# Fitting a nanobody to the helices of a HEPN protein

A surface that mixes oily and charged side chains poses a chemical dilemma. Covering the oily ones releases water favorably, but burying a neighboring charge is costly unless it finds a partner. This helical site, on a HEPN domain-containing protein from Sulfolobaceae, sets leucines, isoleucines and aromatic rings among glutamates and lysines.

The target sequence, possibly a single domain, is MSGNRVRLLKKRALRFLDEAKRDLNEGYYDIGAFHVEQALQLYVKAVIFELFGKEYEGHGIRELISYLSKLLKENAYEDLAKKINELIAEYRQQLIAIEDAYIDSRYESIEYESEDLKPLIEVTEIIVKFLEEVVKIVKLG

The starting nanobody is EVQLVESGGGLVQAGESLRLSCAASGSTPGIAAMGWYRQPPGKQREGVAAILLGIYIEYAESVKGRFAISKANAKNTVYLQMNSLRPEDTAVYYCKVERALREYWGQGTQVTVSS

Computed backbone of the complex, before any changes:
């Protein structure tokens, strides 16, 4: 049951990411940013559940990733936790923009451009691949 | 985009050593993995060694104990130290980088080990 839930959450997350890429190509930059936020939120939640069997009730992207880092540190993966913290610091501005896109796209008339969306897609792809490797390492150890 | 520059190949005798290098440039923040693949004559490309997240190392069984992968401090450069070379290590060696959800490959460098 838990493995099926993880698979479904990751599949849904990657579908949102694909939608964001189509939105970029079609000029729907505000909706694309919303899809990026949904993709990243779901993917991080899936990884937390996969590795630790835990659920996090908040929706802040940086809160979710920090919670994962904390769990990794508590479970003797301090090097991986450090790498995750470095990732948050490196992409802080993009992560804030992703968090804002959730609210902006639902309640505000804000004009987005391709230059606003492209970096958010890229950062999300970086984090997804990074977390794929984190999962691989944790499951081997 | 990531650009890869490979070097260090050549012709050597069995039992000798070579050191390959691969430097990544361009959009390098966020590289998740760097490593080496090889394609022996008439065979499929196969994995040799990789560093994941800059800290976890994998080796193909056929090279364990003979090959060592390492990373330069603060650079996106990886090395493959190939010791006790054998004729079956003859191949084109390719550097591979994984960044975001994309793979980047070098052009390859020839390693020829004569008996």
């Amino acid at each position: 049951m838990s493995g099926n839930r993880v698979r479904l959450l990751k599949k849904r997350a990657l579908r949102f990411l694909d939608e964001a890429k189509r939105d970029l190509n079609e000029g729907y930059y505000d909706i694309g940013a919303f899809h990026v936020e949904q993709a990243l939120q779901l993917y991080v939640k899936a990884v937390i559940f996969e590795l630790f069997g835990k659920e996090y009730e908040g929706h802040g992207i940086r809160e979710l990733i920090s919670y994962l880092s904390k769990l990794l540190k508590e479970n003797a993966y301090e090097d991986l936790a450090k790498k995750i913290n470095e990732l948050i610091a490196e992409y802080r501005q993009q992560l804030i923009a992703i968090e804002d896109a959730y609210i902006d796209s639902r309640y505000e008339s804000i004009e987005y451009e391709s230059e606003d969306l492209k970096p958010l897609i890229e950062v999300t792809e970086i984090i997804v691949k990074f977390l794929e490797e984190v999962v691989k390492i944790v499951k081997l150890g | 985009e990531v650009q890869l520059v490979e070097s260090g190949g050549g012709l050597v005798q069995a039992g000798e050593s070579l050191r390959l290098s691969c430097a990544a440039s361009g959009s390098t923040p966020g590289i998740a993995a760097m490593g080496w693949y090889r394609q022996p004559p008439g065979k499929q490309r196969e994995g040799v060694a990789a560093i994941l997240l800059g800290i976890y190392i994998e080796y193909a069984e056929s090279v364990k104990g003979r090959f060592a992968i390492s990373k330069a401090n603060a650079k996106n450069t990886v090395y493959l130290q190939m010791n006790s070379l054998r004729p079956e290590d003859t191949a084109v060696y390719y550097c591979k980088v994984e960044r975001a959800l994309r793979e980047y490959w070098g052009q390859g460098t020839q390693v020829t080990v004569s008996s």

Numbering runs sequentially along each chain, without an antibody scheme. All structures and outcomes here are computed predictions, and none comes from an experiment. Each round makes replacements in the binder's loops (CDR1, CDR2 and CDR3) and compares the result with the incumbent, the best design so far.

## A32W, L53Y and R102Y

What happens when A32W, L53Y and R102Y put an aromatic ring in each loop? Predicted affinity falls sharply, and no reliable pose emerges. In the incumbent, A32 rests against target K129, L53 lies on target F130, E133, V134 and I137, and R102 has no stable partner. The rings may crowd the first two positions, but no single replacement can be blamed.

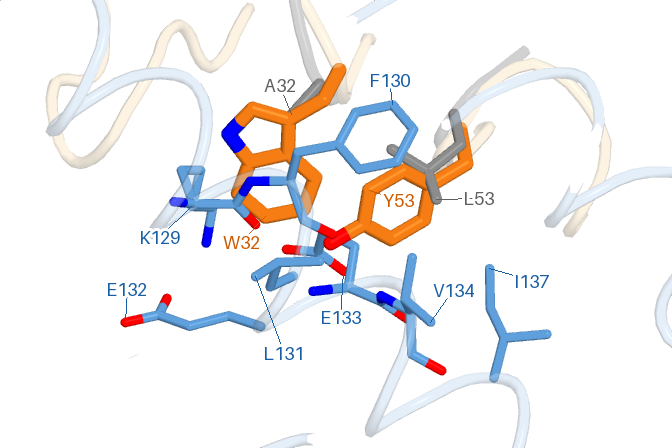
L53Y and A32W overlaid on the earlier pose near target K129, F130 and I137, with old side chains gray, new ones orange and target residues blue. These views use one predicted model apiece and draw its polar contacts as dashes; some don't hold up in repeat predictions, and the text doesn't count them.

## G30S and A100K

How do G30S in CDR1 and A100K in CDR3 fare? The variant is a much poorer predicted binder, with no dependable placement. G30 had grazed target Y91 and I126, while A100 sat against target E125 and I126. Lysine could complement the glutamate, but may be too long for alanine's space.

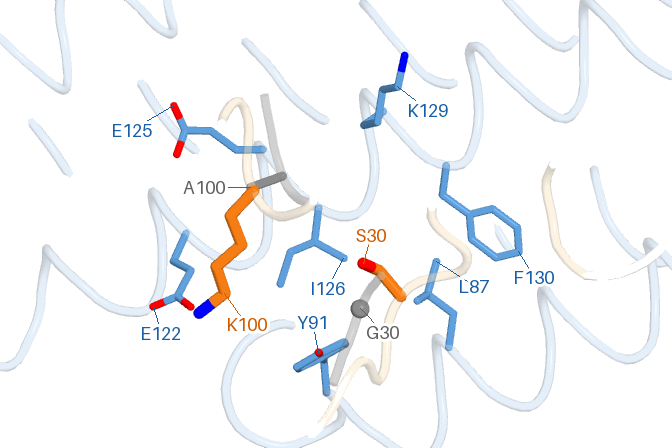
A100K and G30S overlaid on the earlier pose near target Y91, E125 and I126.

## P29R and E103D

Do P29R in CDR1 and E103D in CDR3 help? Together they are predicted to be strongly deleterious. P29 had brushed target E90, Y91 and I126, and E103 had no lasting contact. The variant's pose is too uncertain to reveal a cause.

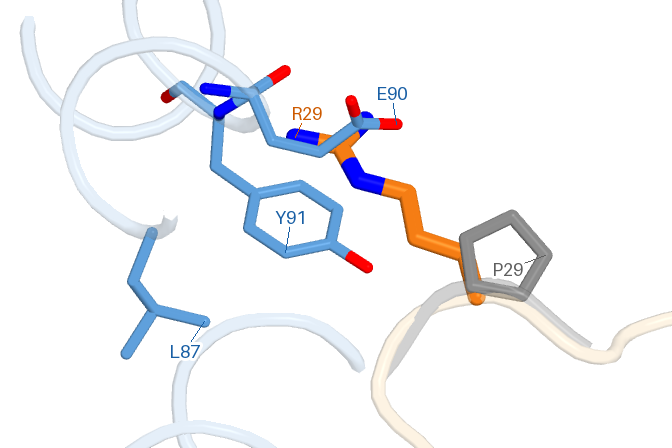
P29R overlaid on the earlier pose near target L87, E90 and Y91.

## L53T and R102K

What about L53T in CDR2 with R102K in CDR3? The modelled interface deteriorates badly, leaving no trustworthy pose. R102K conserves charge at a position without steady contacts. Suspicion therefore falls on the short, polar threonine, which would cover target F130, V134 and I137 less well than leucine.

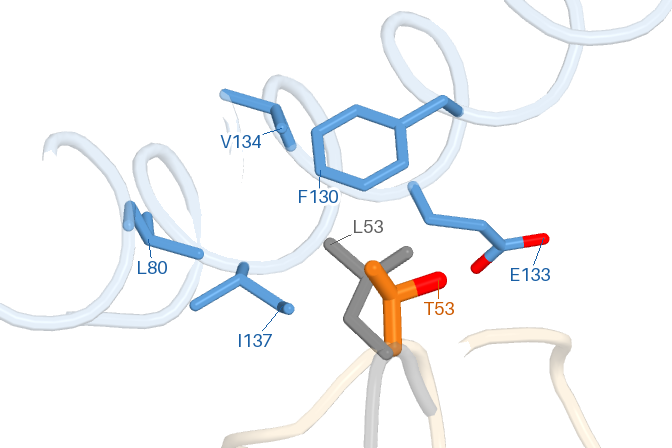
L53T overlaid on the earlier pose near target F130, V134 and I137.

## I57K

What does I57K in CDR2 do alone? Predicted affinity rises, and this variant becomes the incumbent. Neither isoleucine nor lysine touches the target consistently, so the contacts leave the gain unexplained.

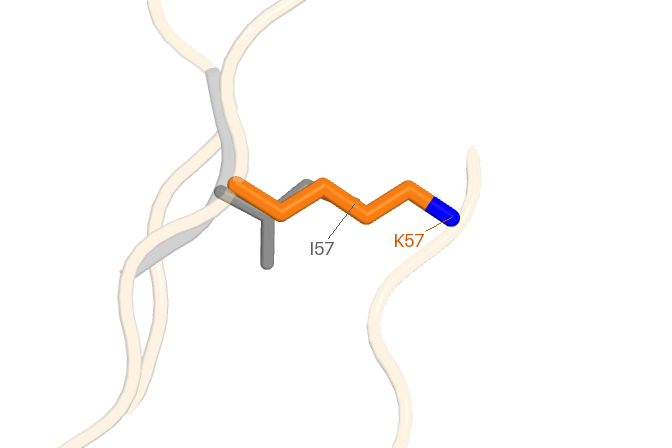
I57K, with no target residue close enough to be drawn.

## G30W, A33E and Y56K

How does the binder take G30W and A33E in CDR1 with Y56K in CDR2? Predicted affinity decreases steeply. Where glycine only skimmed the surface, W30 covers target L87, Y91, I126 and F130. K56 keeps tyrosine's contact with target I137 and adds L140. Position 33, previously unengaged, forms a salt bridge with target K136 but approaches the like-charged E133.

Meanwhile, binder E58 loses its own bridge to K136, and binder A32 leaves target F130. These costs may outweigh the added packing.

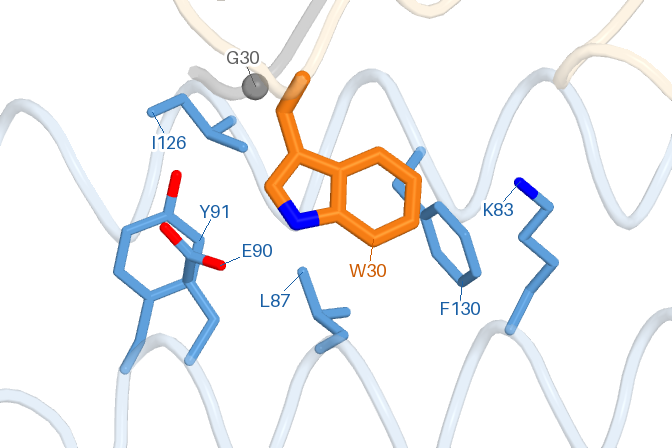
G30W near target L87, Y91, I126 and F130.

## G30L, R99N and L101F

What follows from G30L in CDR1 with R99N and L101F in CDR3? The modelled interface deteriorates markedly. L30 settles on target I126 and F130, but N99 gives up arginine's salt bridge to target E122. F101 still touches target E125, while trading V128 and K129 for E122 and I126. The lost charge pair and rearranged CDR3 packing are plausible causes.

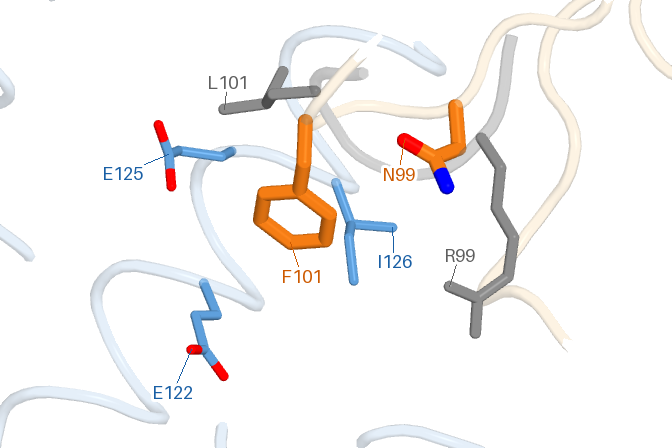
L101F and R99N near target E122, E125 and I126, with the old binder overlaid on the new pose.

## P29R and G30W

What if the CDR1 neighbors change together, as P29R and G30W? The result is a better predicted binder and the new incumbent. Both original residues barely reached the target. Now R29 forms a salt bridge with target E90, and W30 spreads across target E86, L87, E90, Y91, I126 and F130, hydrogen-bonding to E90. Binder A32 loses contact with F130.

Tryptophan's broad ring and polar NH seem suited to an oily patch with an acidic edge. Both replacements appeared earlier in losing combinations, so their value apparently depends on their company.

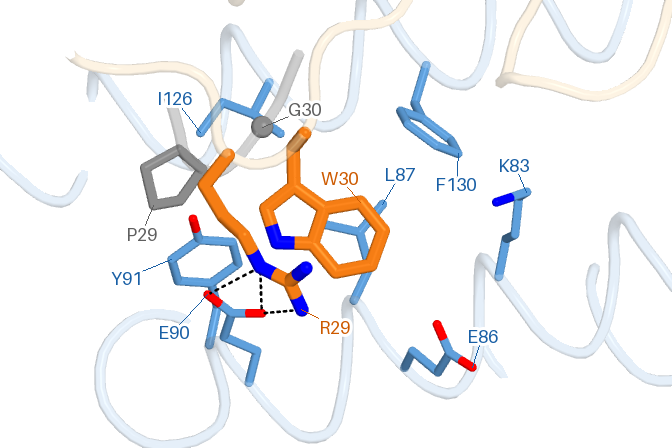
G30W and P29R near target L87, E90, Y91 and F130.

## W30F and L52G

How do W30F in CDR1 and L52G in CDR2 compare? Predicted affinity drops far below the incumbent's, and the pose becomes uncertain. Phenylalanine cannot donate tryptophan's hydrogen bond to target E90, and glycine removes the side chain lying on target K136 and I137. Either loss could matter.

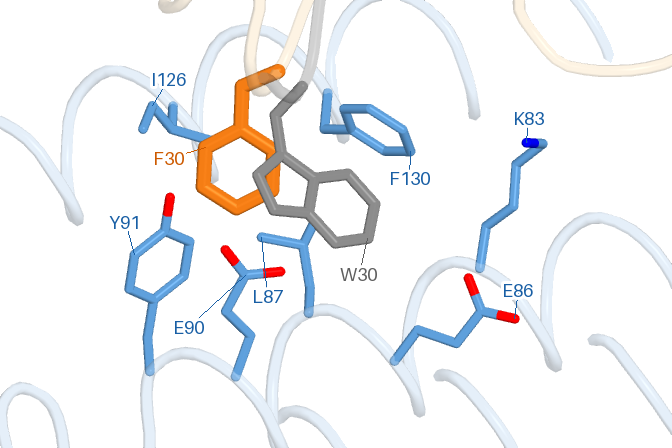
W30F overlaid on the earlier pose near target E90, Y91 and F130.

## Y56K

What does Y56K in CDR2 contribute by itself? It is predicted to be about neutral and is not kept. Tyrosine touched target L80 and I137, whereas lysine touches I137 and L140, and binder I55 picks up L80. Lysine's hydrocarbon stem seems an adequate substitute for the ring.

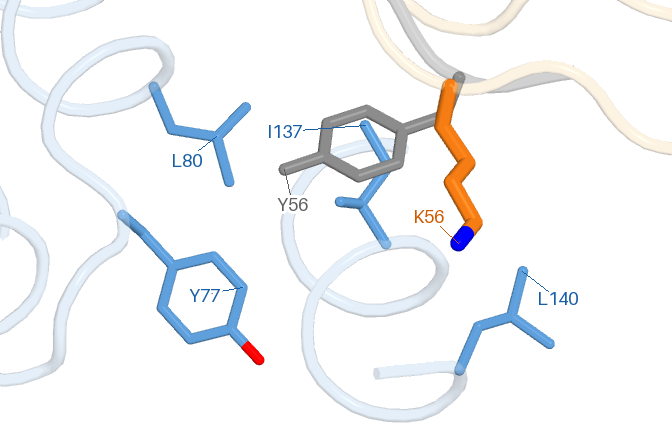
Y56K near target L80, I137 and L140.

## A33E, Y56K and E58I

And when Y56K comes with A33E in CDR1 and E58I in CDR2? The modelled interface improves, and all three enter the incumbent. E33 bridges to target K136, despite lying near target E133, which alanine had grazed. K56 again lies on target I137 and L140. I58 merely brushes L140, where glutamate had brushed both K136 and L140.

Since Y56K alone was neutral, the gain probably involves the other replacements. Removing E58 may let E33 use K136 without a competing acid, a reading consistent with the earlier A33E variant that retained E58.

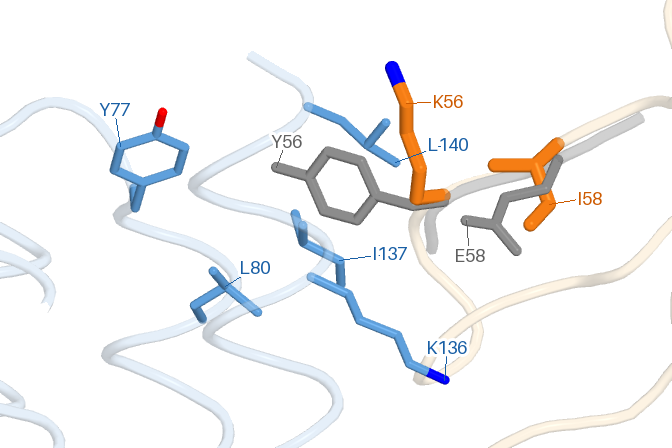
Y56K and E58I near target K136, I137 and L140.

## L53Y

What is the effect of L53Y in CDR2 on its own? Predicted affinity decreases. Tyrosine keeps target F130 and E133 and reaches K83, but lets go of V134 and I137. The binder shifts: W30 gains target K83 while losing Y91 and the hydrogen bond to E90, and K56 bridges to target E133. Leucine's compact, branched shape apparently fits here without displacing the other loops.

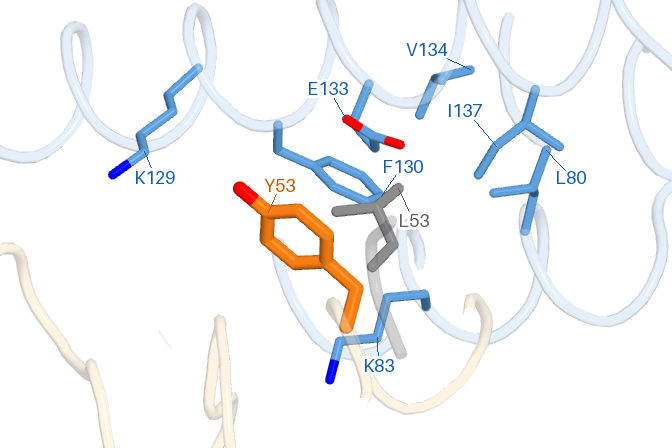
L53Y near target K83, F130, V134 and I137.

## A32S and L52N

How are A32S in CDR1 and L52N in CDR2 received? This is a far poorer predicted binder, without a credible pose. A32 had leaned on target K129, and L52 on target K136 and I137. Polar groups may pay for shedding water here without finding hydrogen-bond partners.

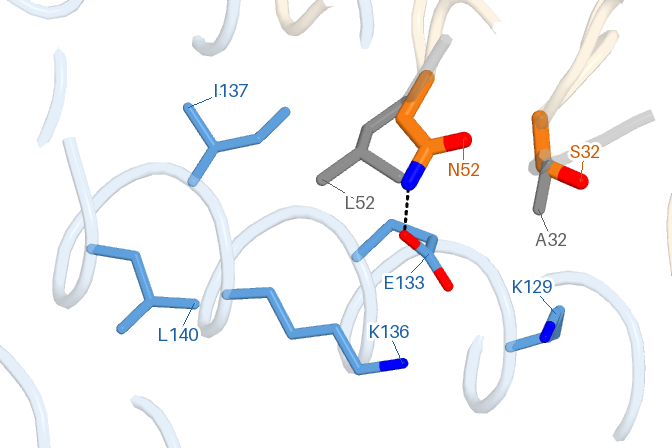
L52N and A32S near target K129, K136 and I137.

## W30D, E98D and L101D

What do the aspartates of W30D in CDR1 and E98D and L101D in CDR3 bring? Predicted affinity falls drastically, and no convincing pose remains. The packing side chains at 30 and 101 give way to acids where target E90 and E125 could repel them. Shortening E98 may also strain its salt bridge to target K129.

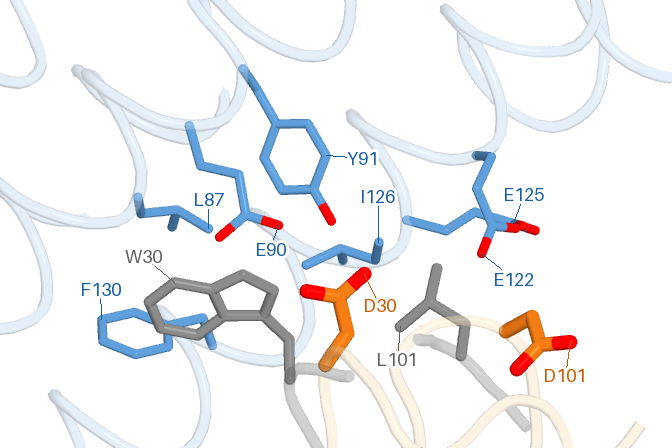
W30D and L101D overlaid on the earlier pose near target E90, E125 and F130.

## A32I, E33P and I55V

Where do A32I and E33P in CDR1, with I55V in CDR2, lead? The combination is predicted to be highly deleterious. I32 moves from target K129 to F130. P33 touches target E133 but forfeits the bridge to K136. V55 only skims target L80, K83 and I137, whereas isoleucine sat firmly on D79, L80 and K83. The lost bridge and thinner packing may both contribute.

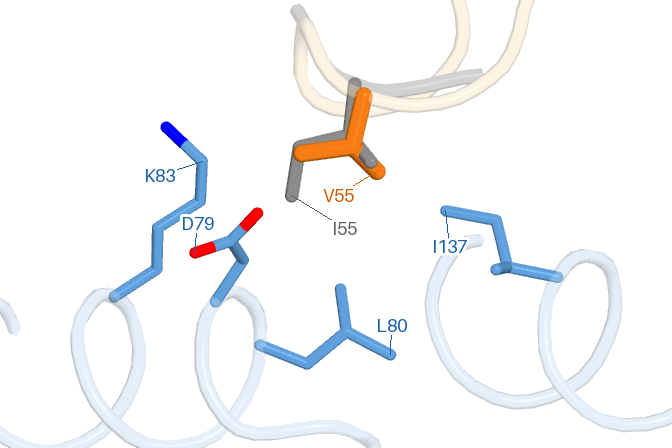
I55V near target D79, L80 and K83.

## I55L

Does I55L in CDR2 make a difference? Predicted affinity is essentially unchanged, so isoleucine stays. Leucine rests on the same target residues, D79, L80 and K83, suggesting that either branching pattern serves at this size.

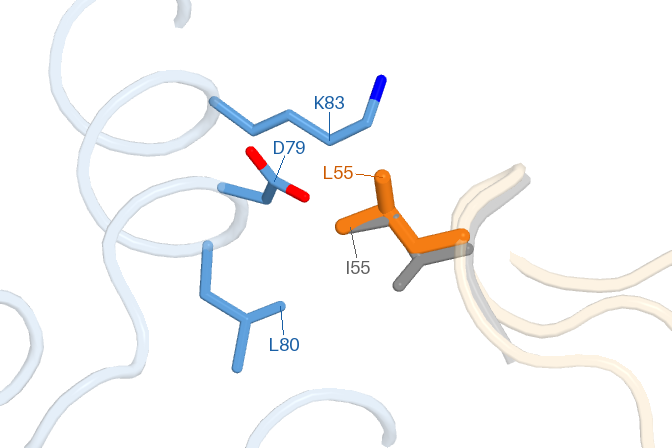
I55L beside target D79, L80 and K83.

## L53W, A100F and L101N

What comes of L53W in CDR2 with A100F and L101N in CDR3? The modelled interface deteriorates severely, and the binder docks differently. W53 leaves the patch around target F130 for R92. The CDR3 pair abandons target E125: F100 lies on target Q93, Q94, A97 and P119, while N101 hydrogen-bonds to Q94 and the E90 backbone. The larger rings may simply not fit the original arrangement.

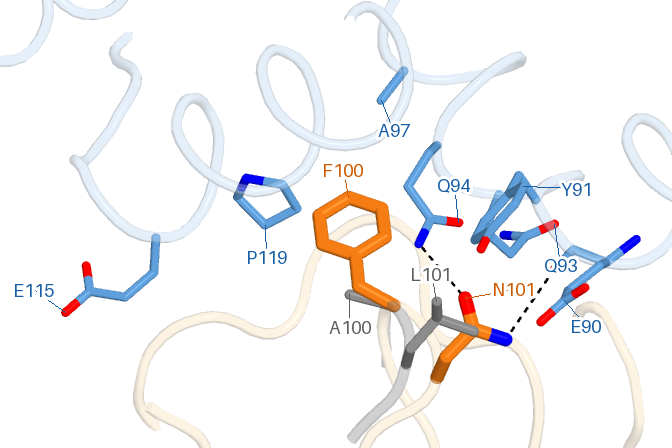
A100F and L101N near target E90, Q94 and P119, with the old binder overlaid on the new pose.

## I58W and R99H

How do I58W in CDR2 and R99H in CDR3 perform? Predicted affinity falls. W58 loses isoleucine's light touch on target L140, and H99 grazes target I126 instead of bridging to E122. A shorter, mostly uncharged histidine is probably a poor substitute for arginine, although the two replacements are not separated.

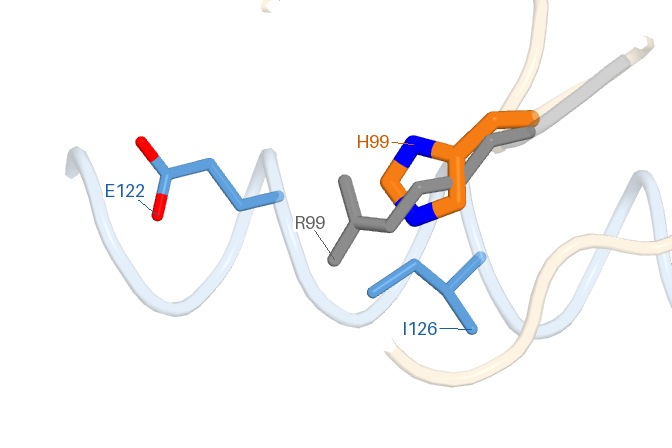
R99H near target E122 and I126.

## The resulting design

The best design carries P29R, G30W, A33E, Y56K, I57K and E58I. It is a far better predicted binder than the start, with a confidently modelled interface.

Its sequence is EVQLVESGGGLVQAGESLRLSCAASGSTRWIAEMGWYRQPPGKQREGVAAILLGIKKIYAESVKGRFAISKANAKNTVYLQMNSLRPEDTAVYYCKVERALREYWGQGTQVTVSS

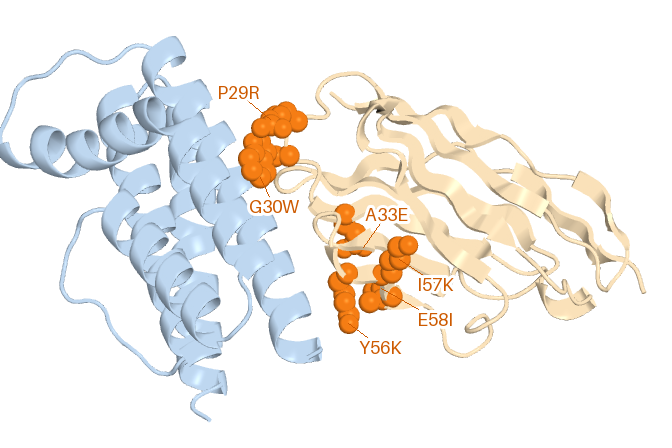
The final complex, with the target pale blue, the binder pale orange and changed side chains as orange spheres.

## What this target wants

The predictions favor hydrophobic side chains of fitting size. Binder W30 covers the target's L87, Y91, I126 and F130 patch, and L53 fits against target F130, V134 and I137. Binder L52, L101 and an isoleucine or leucine at 55 extend the packing, while small alanines remain at 32 and 100. Position 56 accepts tyrosine or lysine, and K57 helps for reasons the contacts do not show.

Around this core, the models favor complementary charges: binder R29 with target E90, binder R99 with target E122, binder E98 with target K129, and binder E33 with target K136, the last alongside a nonacidic residue at 58.

They disfavor aromatic bulk at 53. Less certainly, because these replacements came in groups, they discourage shrinking or polarizing the packing residues, enlarging the two alanines, and giving up the salt bridges.